# A minibinder on the strands and loops of a DUF2190 protein

The binder covered a patch of short strands and their flanking loops on a DUF2190 domain-containing protein. This surface was largely polar, with arginines and aspartates interspersed among a few hydrophobic side chains. All structures and outcomes described here were computed, and none was tested experimentally.

Target sequence: MANENVAVYEPGQDISGRCSAGVTGKRFLKISGNRSSGNVAVAHADAGGRICGVSGRDAASGELVRVMRGSGRVVFVTAAANLAAFQEVEVGTNGQAIVKASGVAVGYAVTAATSGGDAEINLY

Starting binder, 90 residues: DHHGYRNSFRDIKRYMRRNNIKLDDFETIIKDLEYYFPGRRITLRDILRAARRFGRHFYDLVRDILRRYGIRSFRGFKRFYRRFVRWYNQ

In silico complex, binder last:
């Protein structure tokens, strides 16, 4: 049928993203532009901004990276602040998790995490 | 091998189109596996676990590829991928 809708991605599905700039694993990502060669275009999320997911590994500009997605999914994100259990977070520098202040809330810490460590973030 | 692969490759491509599986999804899991397990033997179970992260259909496809092509190792899986990409881009 000419006007049928289909799912492009399923809930919680990891997908391929094309890095528009180098990324570090366990960082919040943003959509950085239009789809690139059939893949979402990604870079570290802007401080205080929205996210499309979390990086699965280190990848250089132009490389593919696994983008971890899913509302309610718990993934590791590098903390750039001490986080208490249940602490709501926003994006800090270089896609790291910090205490929610004036930015967009993107999730919460499942348990306490130390600055520089890996936080268990339940994604919104 | 040549005639078998040609027929199977068309079936694989058709399945990928139906299920929104990208050619690059194979490369993504290969790169992930090499990143996560530097210098460690990567098993078929590791490959399947990586594919599962991309959903049921990609998992089923990779599992079927491993069985159908008699792939016993990560090197074998990468060899399959290189051949498939070469065919795919003709």
């Amino acid at each position: 049928m000419a006007n049928e809708n289909v799912a492009v991605y399923e809930p919680g599905q990891d997908i391929s993203g094309r890095c528009s700039a180098g990324v570090t694993g366990k960082r919040f990502l943003k959509i950085s532009g239009n789809r690139s060669s059939g893949n979402v275009a990604v870079a570290h999320a802007d401080a205080g901004g929205r996210i499309c997911g979390v990086s699965g590994r280190d990848a250089a500009s132009g490389e593919l990276v696994r983008v971890m997605r899913g509302s309610g999914r718990v993934v590791f994100v590098t903390a750039a602040a001490n986080l208490a259990a249940f602490q709501e977070v926003e994006v800090g520098t270089n896609g790291q998790a910090i205490v929610k202040a004036s930015g967009v809330a993107v999730g919460y810490a499942v348990t306490a995490a130390t600055s520089g460590g890996d936080a268990e973030i339940n994604l919104y | 091998d040549h005639h078998g692969y040609r027929n199977s490759f068309r079936d694989i491509k058709r399945y990928m189109r139906r299920n929104n599986i990208k050619l690059d999804d194979f490369e993504t899991i290969i790169k992930d596996l090499e990143y996560y397990f530097p210098g460690r033997r990567i098993t078929l179970r590791d490959i399947l676990r990586a594919a599962r992260r991309f959903g049921r259909h990609f998992y089923d496809l990779v599992r079927d590829i491993l069985r159908r092509y008699g792939i016993r190792s990560f090197r074998g899986f990468k060899r399959f991928y290189r051949r498939f990409v070469r065919w795919y881009n003709q």

The binder's second helix lay across target S16, R18, L64 and R66 and reached the loop bearing target G56, R57 and D58. Its third helix met target Q13, D14 and I15, while a binder loop touched target V8. Each variant was made from, and compared with, the best design so far, called the working design. Below, residues belong to the binder unless marked as the target's.

## The second helix and its flanking contacts

The first variant combined K22R, D24G and R53I. K22 had grazed target G38 and N39, while D24 had formed a salt bridge with target R18, hydrogen-bonded to target N39 and rested on target L64. R53 had lain against target D14 and R66, sharing a backbone hydrogen bond with the former. Computed binding fell sharply, and no reliable pose emerged. Glycine lacks aspartate's charge and tends to weaken helices, but any of the three replacements could have contributed.

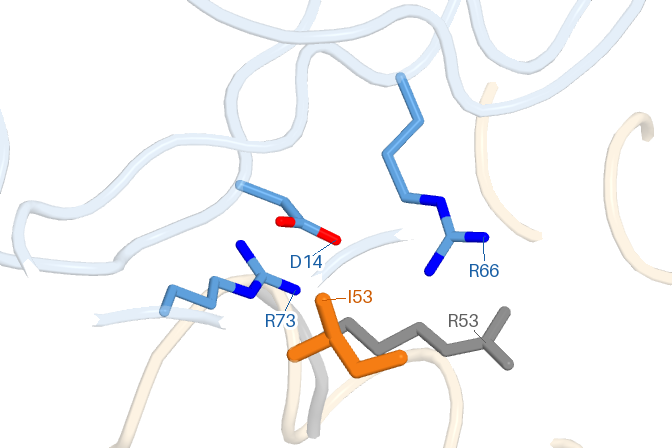
R53I near target D14, R66 and R73, with the old side chain gray, the new one orange and the target's residues blue. Throughout, dashed lines are the polar contacts of just the one model drawn; the text goes by what most predictions agree on, which may be fewer bonds.

Next came D24E, D25Y and E27Y. Alongside the contacts of D24, D25 had hydrogen-bonded to target S16 and E27 had leaned on target L64. Predicted affinity was far lower, with the binder's placement uncertain. Two bulky rings in place of acids may have crowded this polar stretch.

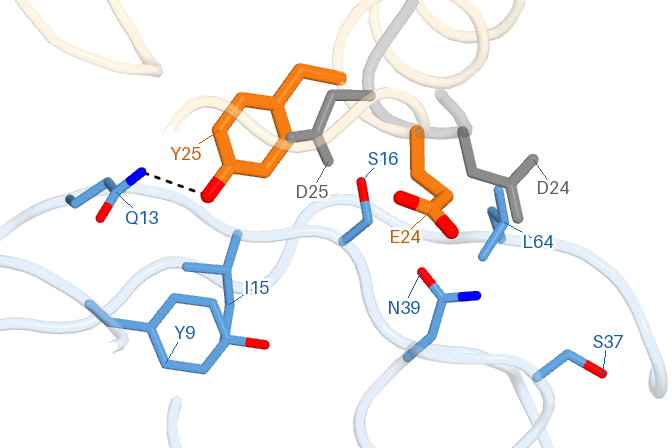
D24E and D25Y beside target I15, S16, N39 and L64.

N20G, D25G, Y36S and F54V shrank four side chains. N20 had touched target V8, D25 had bonded to target S16, and Y36 had hydrogen-bonded to target R66 and the backbone of target G56. F54 had covered target D14, I15 and R66, with a backbone hydrogen bond to target Q13. Computed binding dropped steeply and no convincing complex remained, probably because contact was stripped from several places at once.

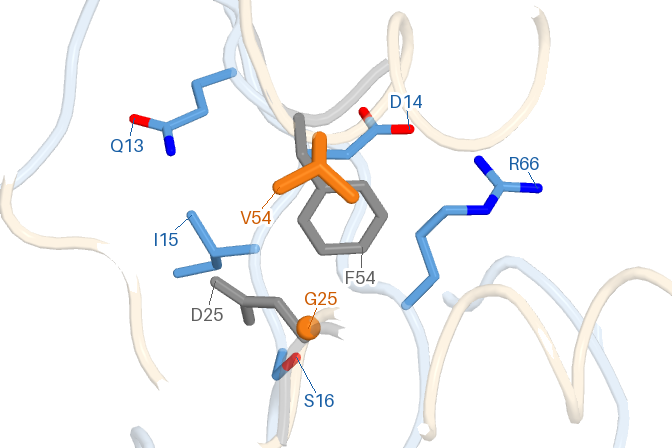
F54V and D25G with target Q13, D14, I15, S16 and R66.

Another variant carried N20R, D24E and Y36F, changing the residues that had met target V8, target R18, N39 and L64, and target G56 and R66, respectively. Predicted affinity was higher, and this became the working design. R20 lay along target A7 and V8 and hydrogen-bonded to the backbone of the former. E24 still touched target N39 and L64 but lost the salt bridge and hydrogen bond. F36, having no hydroxyl, gave up its hydrogen bonds and settled against target R57. Arginine's reach and the new ring contact may have outweighed the lost bonds, though neither was tested alone.

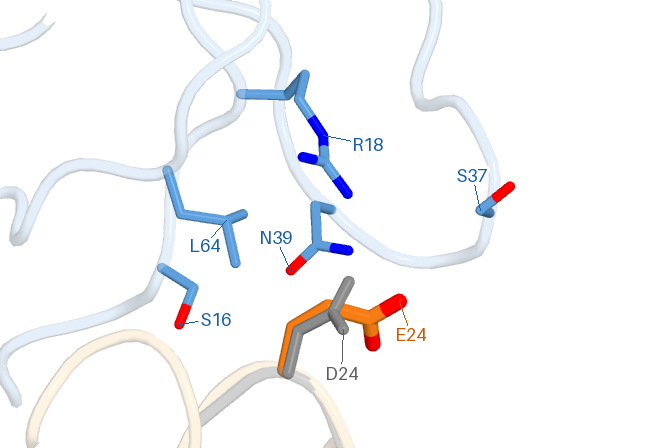
D24E among target S16, R18, N39 and L64.

## Positions 53 and 54 and their partners across the interface

F54Y alone added a hydroxyl to the ring that had covered target D14, I15 and R66. Computed binding went down by a wide margin. Tyrosine touched the same residues, although the backbone hydrogen bond to target Q13 was gone. The hydroxyl may have been hard to accommodate near the hydrophobic target I15, but the contacts did not explain so large a fall.

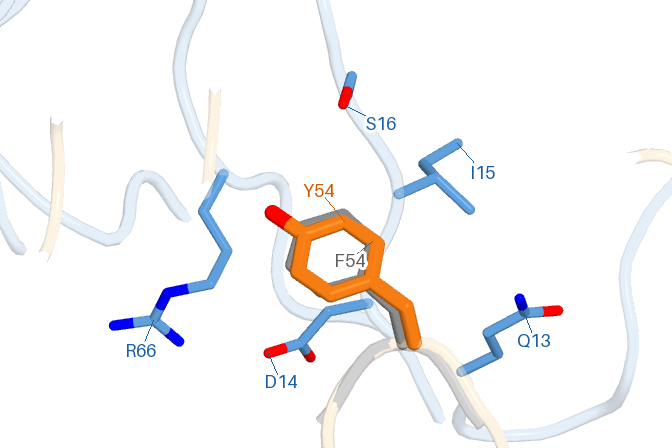
F54Y with target Q13, D14, I15 and R66.

F54Y was then joined by Y35F and R53F. Y35 had rested on target R57 and D58 and hydrogen-bonded to the latter, while R53 and F54 had both met target D14 and R66. The result was a much lower predicted affinity and no dependable pose. Phenylalanine at 35 could not supply the hydroxyl bond, but F54Y had already been costly by itself, so the other replacements could not be judged.

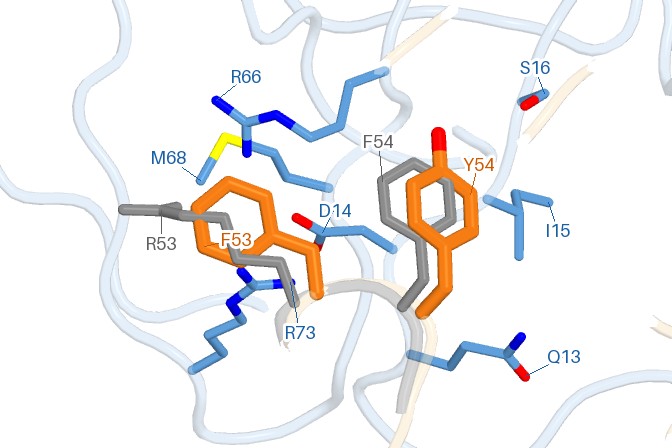
R53F and F54Y near target D14, I15, R66 and M68.

In the combination K22R, E24I and F54Y, the first two positions had touched target G38 and target N39 and L64, respectively, with F54 at its usual site by target I15. Computed binding declined heavily, leaving the complex unresolved. The tyrosine could have been enough to account for this.

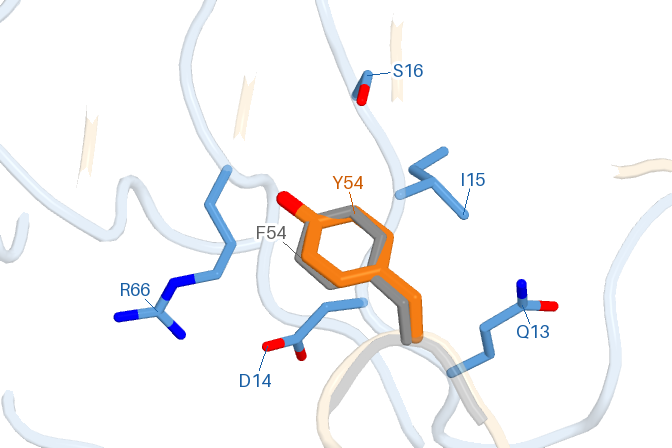
F54Y beside target D14, I15, S16 and R66.

R20T, K31R and F54M altered the arginine along target A7 and V8, a lysine that had just reached target R57, and the ring over target I15. Predicted affinity ended far below that of the working design, without a trustworthy pose. Threonine has little reach and methionine lacks a flat ring, and either difference may have mattered.

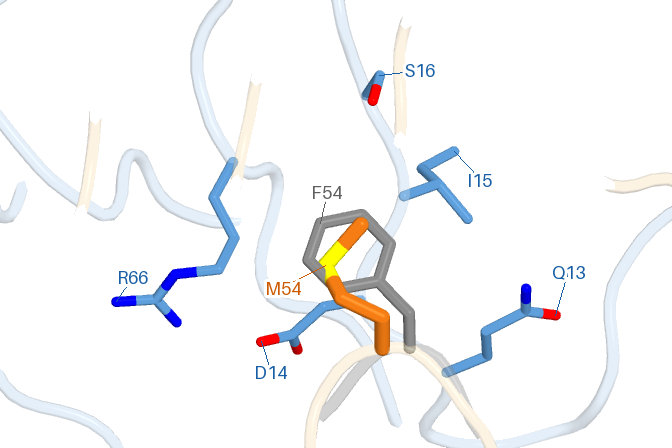
F54M with target Q13, D14, I15 and R66.

## Along the second helix

E24W, K31D and R53H replaced residues that had touched target N39 and L64, target R57, and target D14 and R66, respectively. A large fall in computed binding followed, and the binder found no consistent position. Tryptophan may have been too bulky for its site, though the other replacements clouded that reading.

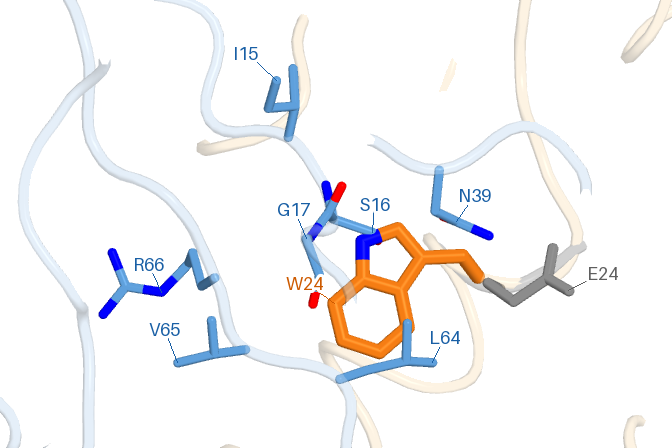
E24W near target S16, N39, L64 and V65.

F36N changed only the ring that had rested on target R57. Predicted affinity was much lower, and no reliable complex was obtained. An aromatic face can lie against an arginine side chain, whereas a small polar amide offers little such surface. The ring may also have helped hold the binder's own fold.

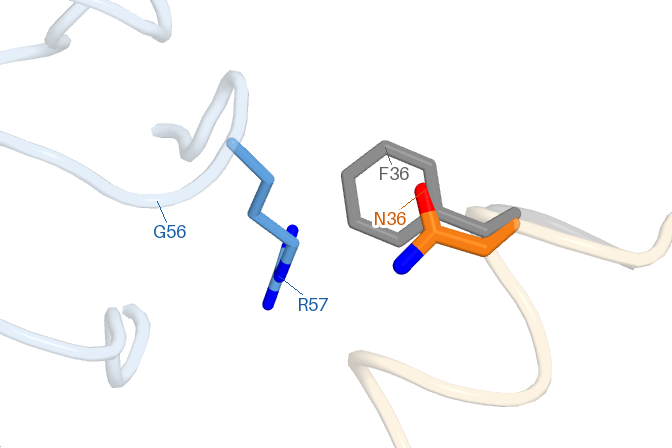
F36N next to target G56 and R57.

The next variant brought E24P, D32E and L33F. E24 had touched target N39 and L64, D32 had formed salt bridges with target R57 and R66, and L33 had made no lasting target contact. Computed binding went down. P24 kept the same neighbors, E32 paired only with target R66, and F33 stayed off the target, while R20 gained contact with target V6. The longer acid may have fitted less well between the arginines, although proline or the new ring could also have disturbed the helix.

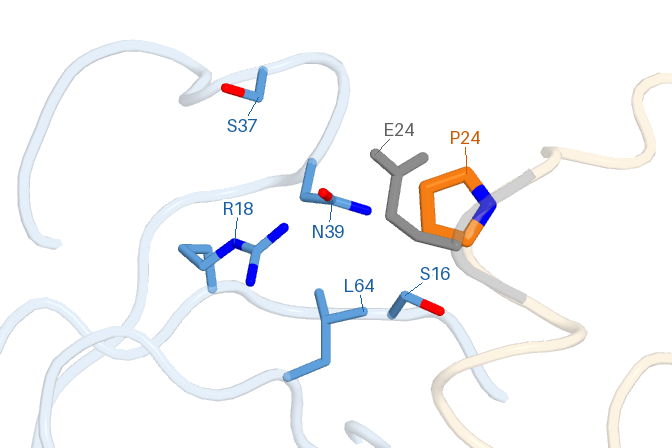
E24P among target S16, R18, N39 and L64.

R20A, E27L, D32G and F36L replaced side chains that had met target A7 and V8, target L64, target R57 and R66, and target R57, in that order. Predicted affinity sank a long way, and the pose became uncertain. Losing both the acid and the ring beside the target's arginines was a plausible cause.

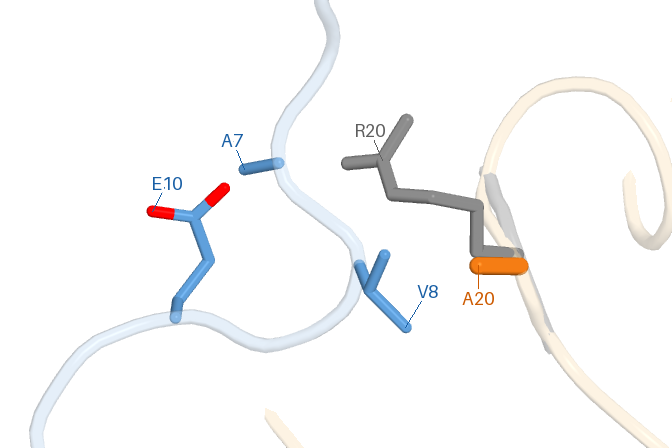
R20A beside target A7, V8 and E10.

## The loop before the second helix and its surroundings

K22Q exchanged the lysine resting on target G38 for a neutral amide. Computed binding went up, and the replacement entered the working design. Q22 only brushed target G38 and N39, R20 traded contact with target V8 for target V6, and F54 lost its backbone bond to target Q13. These shifts offered no clear explanation. Removing a positive charge from a very basic binder may have eased its approach to an arginine-rich patch.

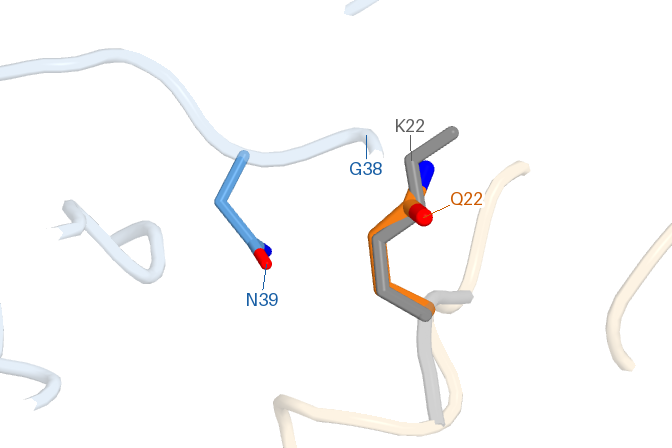
K22Q with target G38 and N39.

Y5R, E24D, I29M and F37N followed. Only E24 had touched the target steadily, at its N39 and L64. Predicted affinity rose, and all four were carried forward. D24 regained the salt bridge with target R18 and the hydrogen bond to target N39, kept target L64, and added a backbone hydrogen bond to target S16. Elsewhere, R20 returned from target V6 to V8, T28 settled against target S16, and F54 recovered its bond to target Q13. The shorter acid seemed to fit these polar partners better, but the other three replacements, though still off the target, could have acted through the fold.

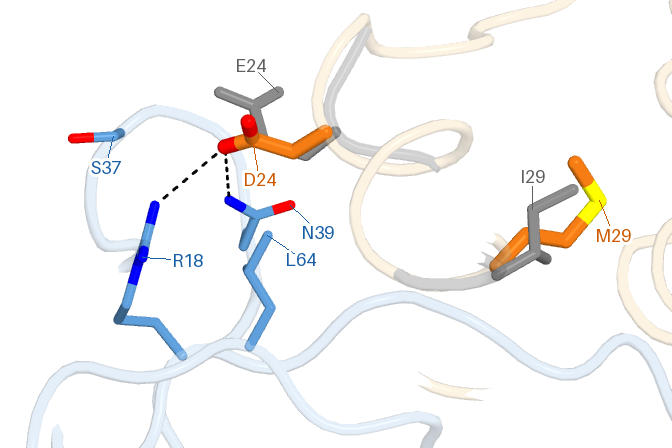
E24D and I29M, with target R18, S37, N39 and L64.

Q22L, K31Y and G55R changed residues that had only skimmed target G38, R57 and Q13, respectively. Computed binding was greatly reduced, with no convincing pose. Such light contacts said little about why, although the added bulk may have lacked room, and glycine may have allowed a loop shape that arginine disfavored.

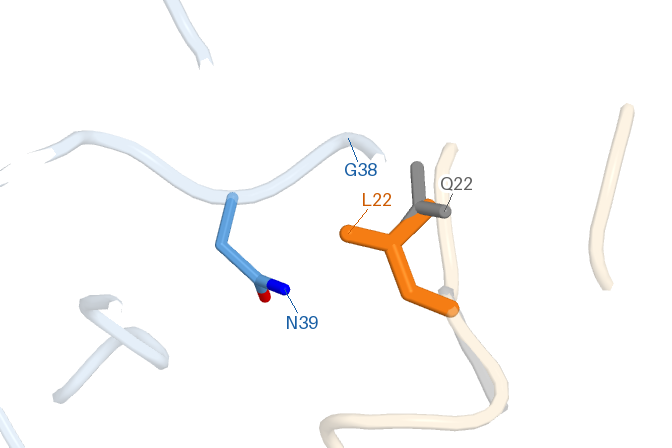
Q22L beside target G38 and N39.

## The polar face of the second helix

D24T, K31D and Y35H altered the acid paired with target R18, the lysine near target R57, and the tyrosine bonded to target D58. Predicted affinity came out far lower, and the binder could not be placed with confidence. Threonine could not form the salt bridge and histidine has less reach than tyrosine, but their effects were not separated from that of the charge reversal at 31.

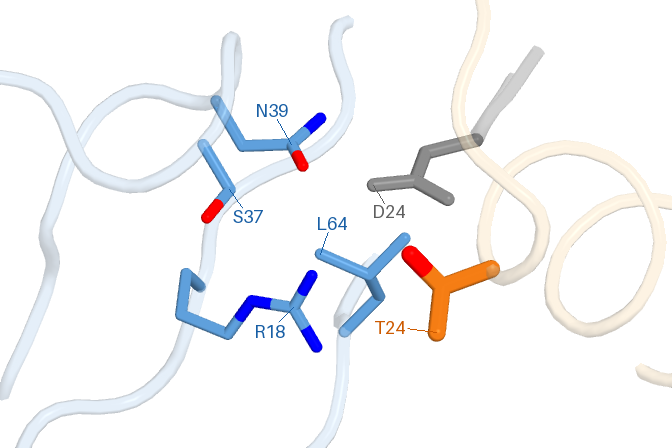
D24T among target R18, S37, N39 and L64.

R20N, T28N, F36Y and R53N were made together. R20 had touched target V8, T28 had bonded to target S16 and leaned on target R66, F36 had rested on target R57, and R53 had met target D14 and R66. Computed binding decreased. N20 hydrogen-bonded to the backbone of target V8, and N28 bonded to target S16, R57 and the backbone of V65 while touching target L64. Y36 recovered its bonds to target G56 and R66, N53 kept its contacts without the like charge beside target R66, and K31 settled on target R57. However, F54 lost its packing against target D14 and I15. The added hydrogen bonds, which must compete with water, may not have repaid that loss.

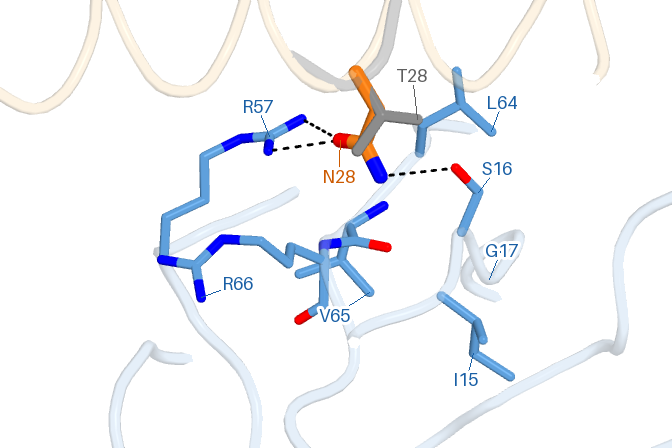
T28N with target S16, R57, L64, V65 and R66.

## The interface as a whole

The best design was the one completed by Y5R, E24D, I29M and F37N. It also carried N20R, K22Q and Y36F, with position 24 back at its original aspartate. Its predicted affinity was far higher than that of the starting binder, and its interface was modelled with confidence.

Final binder: DHHGRRNSFRDIKRYMRRNRIQLDDFETMIKDLEYFNPGRRITLRDILRAARRFGRHFYDLVRDILRRYGIRSFRGFKRFYRRFVRWYNQ

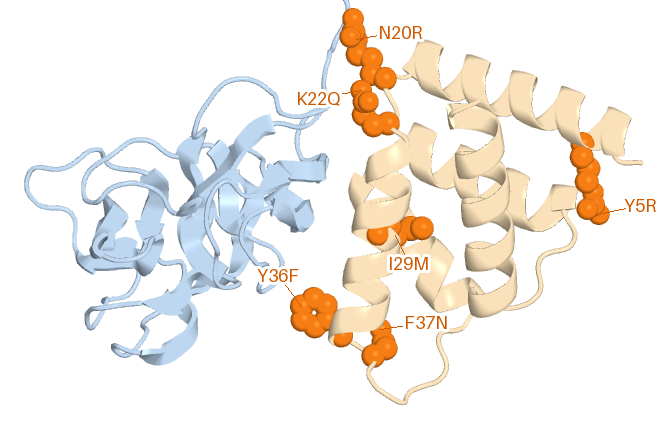
The final complex, with the target pale blue, the binder pale orange and the side chains that differ from the start as orange spheres.

The predictions favored an aromatic ring at each of two positions: F54 over target D14, I15 and R66, and F36 against target R57. Single replacements gave the clearest warnings here, against tyrosine at 54 and asparagine at 36. They also favored glutamine over lysine at 22.

Between the rings, the favored surface was acidic and polar, with D24 facing target R18 and N39, D25 and T28 bonding to target S16, E27 on target L64, and D32 paired with target R66. Y35 supplied a hydroxyl to target D58, R20 reached target V8, and R53 shared a backbone bond with target D14. These preferences were less certain because they rested on combined replacements, and glutamate was tolerated at 24. On the same evidence, the predictions argued against stripping side chains down to glycine, crowding the polar face or its edges with bulky groups, and gaining hydrogen bonds at the expense of the packing around F54.